Researcher: The target is a TfoX N-terminal domain-containing protein from Hyphomicrobiales.

Target sequence: MPDRTELEDLFRPFGPVAIKRMFGGHGIYADGLMFALEASGEVYLKVDAESLPRFEAENLPPFVYETKHGQKHSMSYHLLPAAAYDDDDVLKHWARLALEAAYRAAGAKAGKARPKTAAAKKAPAKKVPAKKAPPKKR

Starting nanobody, numbered sequentially: EVQLQASGGGLVQAGGSLRLSCAASRSLFELFGMGWYRQAPGKQRELVASINILGYATYPDSVKGRFAISRDNAENTVYLQMNSLKPEDTAVYYCNTIDFDGNEFWGQGTQVTVSS

The predicted pose of the binder on its target:
């Protein structure tokens, strides 16, 4: 089990994170939003419909749990690429995708009362990260 | 939004047992897990049991072997079986959960009093 210090060190290239121990693992927060989690030694990143194709293209599986009565469910969190543990640019790229997904989720909930909040997630802070992603330049 | 209802507290003699319940308003499969915390007067709130979505339970040494957490997915309820109770277990017990967006929710406390 990585401890809080190890998780803070992992995300150091990305920026400050808050680590919260939860139910035998850790939740990883930036700007008050959970964008990653650690379970059983593996780190998973928040994913949504916009970012999912990037995770699928790299064969990064979702965090999956089994139920007795239904098919397997995923929590919309996918495995952090192994290269991110040793490459600061890879870590920053994928963590940014996860935090952007967390912002979209928060905006979508607020947007039920204010539709312009959903448009704001397309606002100027959100460039097209994939074609500018540092790991691709490397 | 998740609502949690904790119940089952009461007065019990040392050596006795109690079973606490925490019912969630959402399926337990939509939550990372459930935890039981306690707070005695003048002390900080402390974790006494947790169970995650995969069914793994954890306990601090102070209650290990005496407390057992379990989940009933059909009833969206988590139980805390407390055995061999001691006066130092006297506290208000709270349950909590965290949803997949990382939002934390707490139930109202239930008093457990263990007389010597």

Modeller: Nothing here has been made or tested; the structures and binding effects are all predictions.

Researcher: In the first round, does Phe32Leu/Ile98Val make the nanobody a tighter or a looser binder?

Modeller: Tighter, by prediction, so both mutations are kept. In CDR1, Leu32 retains the target's Phe23, Met34 and Met75 but gives up Met22 and Leu37. In CDR3, Val98 meets the target's Met22 and Phe23 as isoleucine did. The binder's Asn52 loses a hydrogen bond to Phe23's backbone. Smaller hydrophobic side chains may fit this patch more comfortably, though neither mutation can be credited alone.

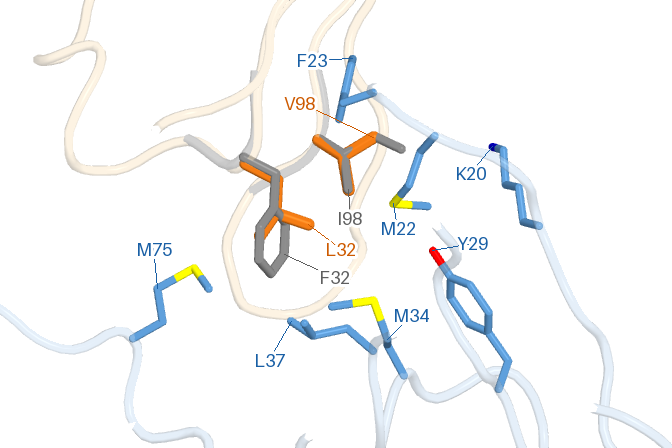
Phe32Leu/Ile98Val near the target's Met22, Phe23, Met34 and Met75, with old side chains gray, new ones orange and target residues blue. Each close-up shows one of several predicted models, with close polar atoms joined by dashes; the text goes by what most predictions agree on, which may be fewer bonds.

Researcher: Describe the change in predicted affinity from Leu32Phe/Phe100Tyr.

Modeller: Predicted affinity falls, and the pair is dropped. The restored Phe32 regains the target's Met22 and Leu37 but loses Met34. CDR3's Tyr100 keeps the Met75 contact and backbone hydrogen bond to Tyr77, adding another to the target's Lys46. The added contacts don't explain the decline.

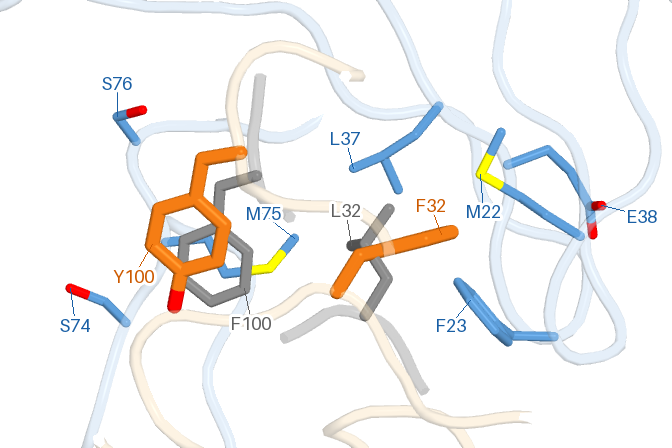
Leu32Phe/Phe100Tyr with the target's Met22, Phe23, Leu37 and Met75.

Researcher: With Glu30Asp, would the complex be more or less stable?

Modeller: Less stable in the model, so Glu30 stays. Neither acid makes lasting contact with the target from this CDR1 position, which leaves the cause unclear.

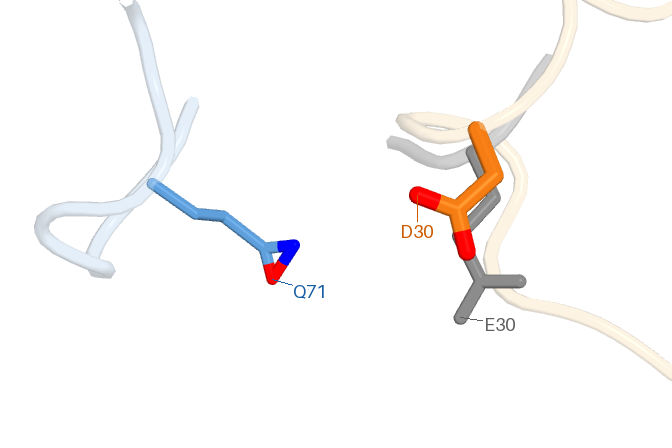
Glu30Asp and the target's Gln71.

Researcher: Does Val98Asp improve affinity?

Modeller: No, predicted affinity drops sharply, and no reliable binding arrangement emerges. Valine lies against the target's Met22 and Phe23, where burying a charge is probably costly. Val98 stays.

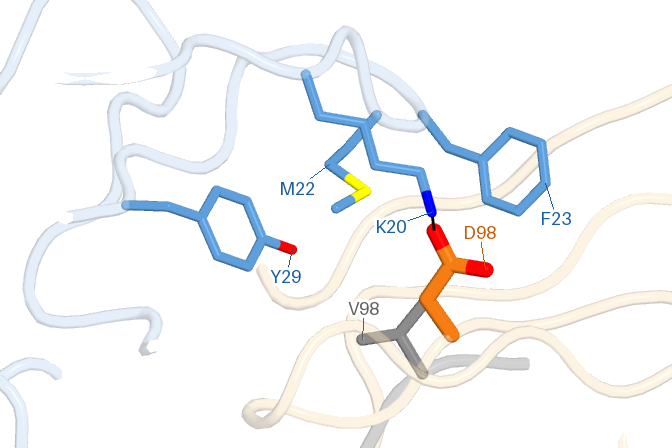
Val98Asp with the target's Lys20, Met22, Phe23 and Tyr29.

Researcher: What does Ser50Thr/Ile53Tyr/Asp99Phe/Gly102Thr do to binding?

Modeller: Binding is predicted to become much weaker, with no dependable placement, so the set is discarded. In the best design so far, CDR2's Ser50 touches the target's Phe23, and Ile53 its Phe63 and Tyr65. In CDR3, Asp99 grazes Met34 and Lys109, while Gly102's backbone hydrogen-bonds to Tyr29. Every replacement is larger, so crowding is plausible.

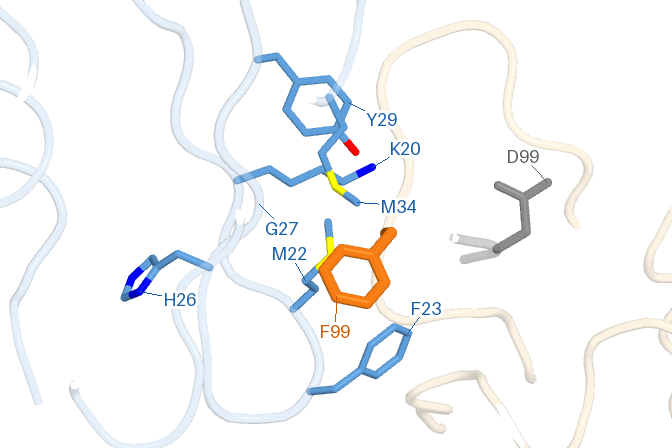
Asp99Phe, laid onto the earlier design's pose, near the target's Lys20, Met22, Tyr29 and Met34.

Researcher: Is the Phe29Tyr/Gly33Trp variant tighter or looser?

Modeller: Far looser, as predicted, and its position on the target is uncertain. The binder keeps Phe29, which rests against the target's Tyr65 and Thr67 and hydrogen-bonds to Tyr65 through the backbone. It also keeps Gly33, which just brushes Phe23. Tryptophan may not fit there, but the tyrosine could contribute too.

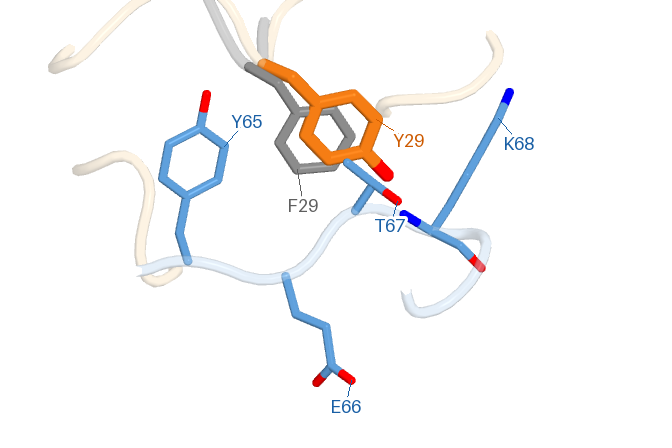
Phe29Tyr, laid onto the earlier design's pose, beside the target's Tyr65 and Thr67.

Researcher: How does predicted affinity change with Ile53Gly/Asp101Leu?

Modeller: It falls steeply, and the nanobody sits differently. Gly53 trades contact with the target's Phe63 and Tyr65 for a backbone hydrogen bond to Ser74. CDR3's Asp101 had salt bridges to the target's Lys46 and Lys109, whereas leucine lands on Gly24. Losing both a hydrophobic and a charged anchor probably undoes the original arrangement. Neither mutation is kept.

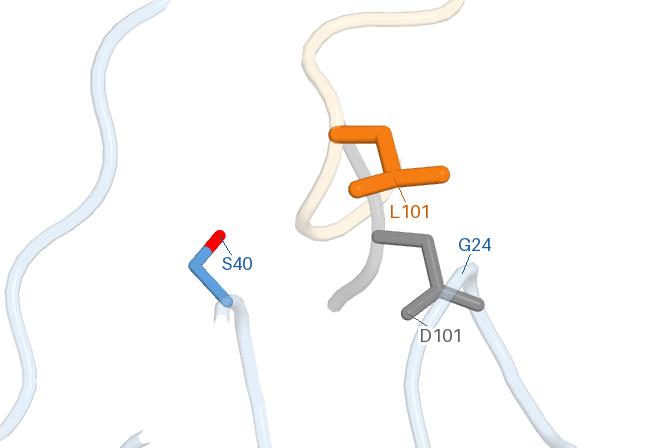
Asp101Leu, with the old binder laid onto the new pose, near the target's Gly24 and Ser40.

Researcher: Would Phe29Asp/Asn52Thr/Ile53Leu/Val98Gly make the complex more or less stable?

Modeller: Much less stable, computationally, and the binder shifts, so all four are dropped. Asp29 keeps the backbone hydrogen bond but loses the ring's contacts with the target's Tyr65 and Thr67. Thr52 and Gly98 only skim Phe23, which their predecessors pressed against, and Gly98 loses Met22. Leu53 still reaches Phe63 and Tyr65. Reduced hydrophobic contact is a likely cause.

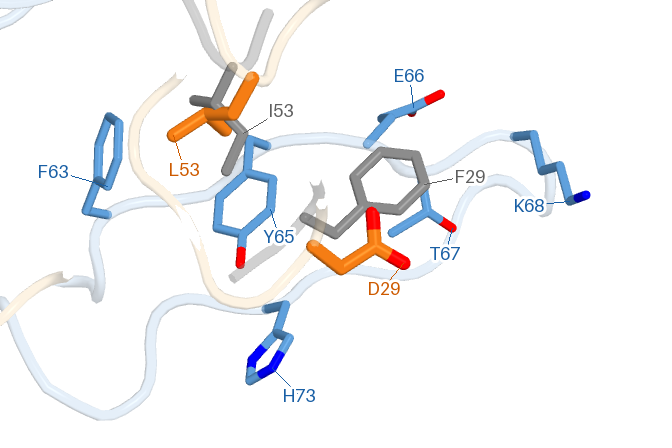
Phe29Asp and Ile53Leu with the target's Phe63, Tyr65 and Thr67.

Researcher: Does Phe29Ile/Ala57Thr/Thr58Asn/Asn103Glu improve affinity?

Modeller: Yes, predicted affinity improves, and all four carry forward. Ile29 keeps both the backbone hydrogen bond and the side-chain contact with the target's Tyr65, though not Thr67. CDR2's Thr57 and Asn58 make no persistent contact; Thr58 only grazed Gly24. In CDR3, Glu103 turns a faint contact with the target's Lys109 into a salt bridge. That pairing is a plausible source of the gain, but it isn't isolated.

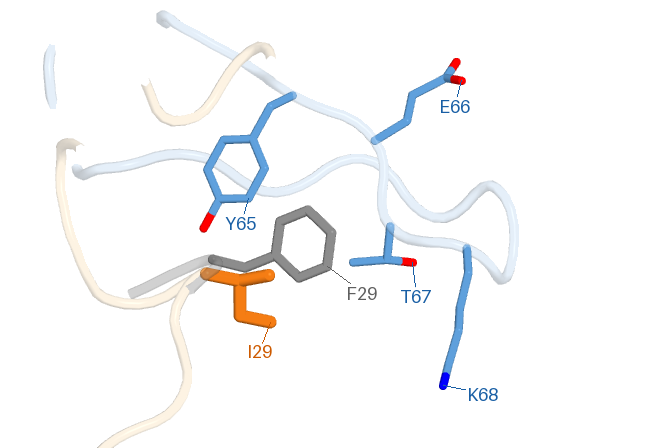
Phe29Ile beside the target's Tyr65, Glu66 and Thr67.

Researcher: What consequence does Gly35Asp have for binding?

Modeller: Binding is expected to become stronger, so it joins the best design so far. Glycine scarcely reaches the target's Phe23, while aspartate sits against it, and the binder's Ser50 loses its contact there. The side chain may fill a gap, although the contacts don't show why an acid suits it.

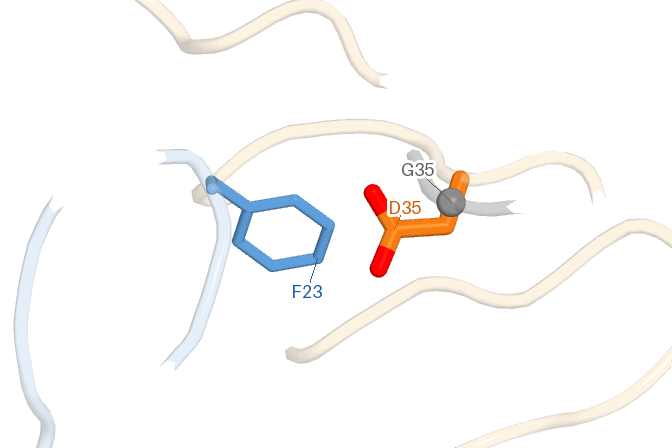
Gly35Asp and the target's Phe23.

Researcher: Is the Asp35Ile/Gly102Phe variant tighter or looser?

Modeller: Far looser in the prediction, with no trustworthy arrangement, so both are dropped. The pair replaces the aspartate against the target's Phe23 and the glycine bonded to its Tyr29. Both rounds that enlarge Gly102 fare badly, suggesting limited room, but each includes other mutations.

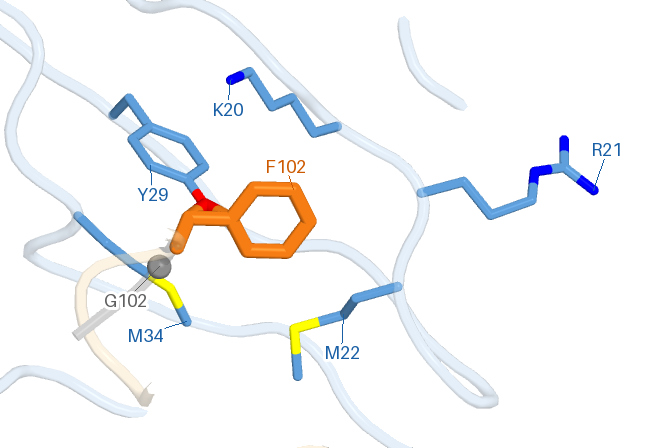
Gly102Phe near the target's Lys20, Met22, Tyr29 and Met34.

Researcher: Describe what Glu104Ser does to predicted affinity.

Modeller: It holds about steady, and Glu104 stays. Serine gives up this CDR3 residue's salt bridge to the target's Lys20 and forms no lasting substitute, so that bridge appears to add little.

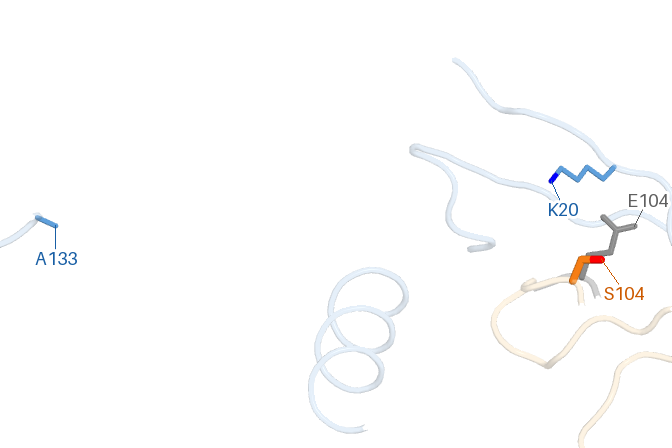
Glu104Ser with the target's Lys20 and Ala133.

Researcher: With Gly33Thr/Met34Pro/Ile53Ser/Asn96Leu, is the complex more or less stable?

Modeller: Much less stable in the model, which finds no convincing placement. The binder's Gly33, Met34 and Asn96 lightly touch the target's Phe23, and Ile53 covers Phe63 and Tyr65. Serine removes hydrophobic bulk, and proline may distort the end of CDR1. None is kept.

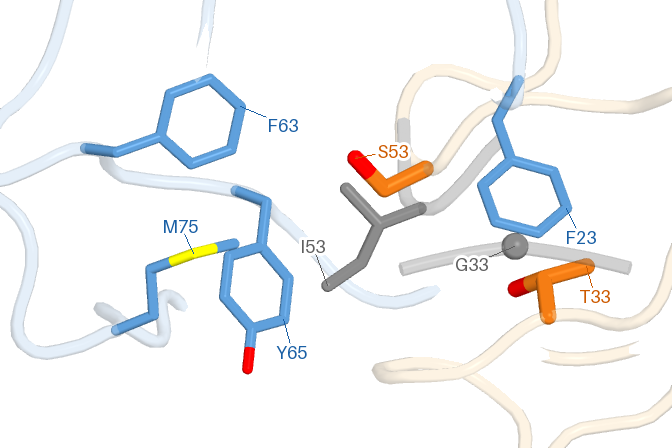
Ile53Ser and Gly33Thr, laid onto the earlier design's pose, with the target's Phe23, Phe63, Tyr65 and Met75.

Researcher: Does Asp101Ile improve affinity?

Modeller: No, predicted affinity drops greatly, so Asp101 stays. Isoleucine touches the target's Ala105 and Lys109 but forfeits the salt bridges to Lys46 and Lys109. The binder's Ile29 also loses its hydrogen bond to Tyr65, and new Phe23 contacts from Asp35 and Ser50 don't compensate. Together with the leucine variant, this suggests the site needs a negative charge.

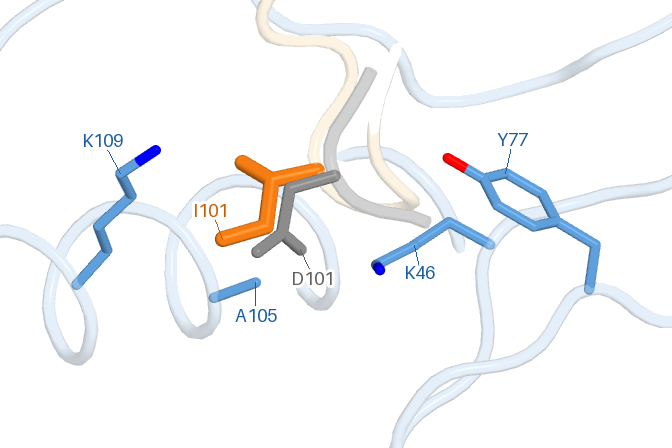
Asp101Ile among the target's Lys46, Tyr77, Ala105 and Lys109.

Researcher: What does Asn52Phe do to binding?

Modeller: Binding is predicted to weaken, so Asn52 stays. Phenylalanine keeps the contact with the target's Phe23 and adds Ala39 and Phe63. Those gains don't account for the loss; the ring may be too bulky.

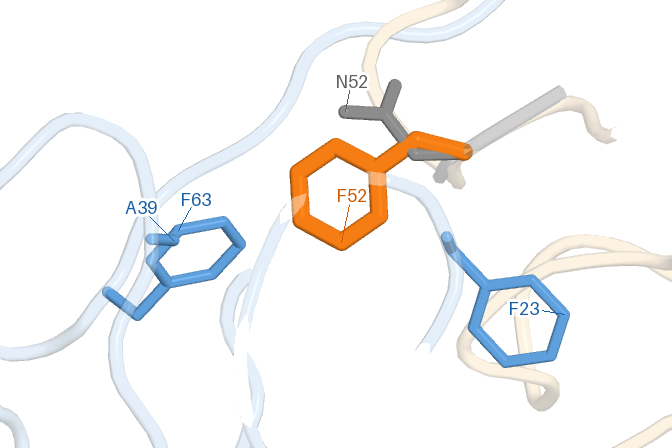
Asn52Phe with the target's Phe23, Ala39 and Phe63.

Researcher: Which design is best overall?

Modeller: The one carrying Phe29Ile/Phe32Leu/Gly35Asp/Ala57Thr/Thr58Asn/Ile98Val/Asn103Glu. It is predicted to bind far better than the start, with a confidently modelled interface.

Final sequence: EVQLQASGGGLVQAGGSLRLSCAASRSLIELLGMDWYRQAPGKQRELVASINILGYTNYPDSVKGRFAISRDNAENTVYLQMNSLKPEDTAVYYCNTVDFDGEEFWGQGTQVTVSS

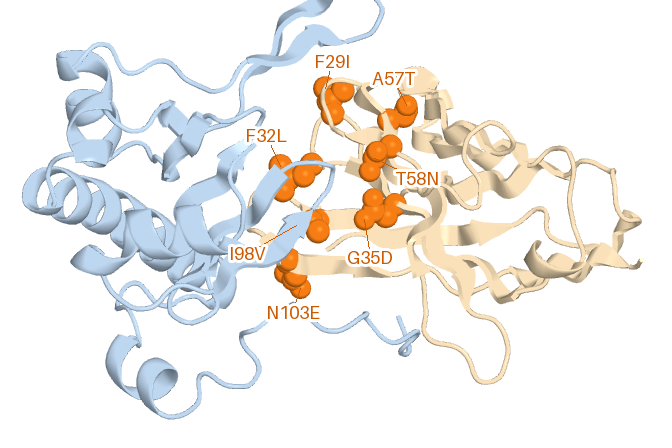
The whole final complex, with the target pale blue, the binder pale orange and side chains that differ from the start as orange spheres.

Researcher: What does this target want from a binder?

Modeller: The predictions favor modest hydrophobic side chains, Leu32 and Val98, on the target's patch of Met22, Phe23, Met34 and Met75, with the binder's Asp35 and Asn52 also against Phe23 and Phe100 on Met75. The binder's Ile53 and Leu54 cover the target's Phe63 and Tyr65, and Ile29 ends up against Thr67 and His73. Backbone hydrogen bonds link binder positions 29, 100 and 102 to the target's Tyr65, Tyr77 and Tyr29, respectively.

They also favor acids facing the target's Lys46 and Lys109: Asp101 most clearly, and probably Glu103, while Glu104 seems dispensable. They disfavor a charge at binder position 98, a hydrophobic residue at 101, phenylalanine at 52 and shortening Glu30. Less certainly, since these mutations came in groups, they argue against shrinking Ile53 or enlarging Gly33 and Gly102.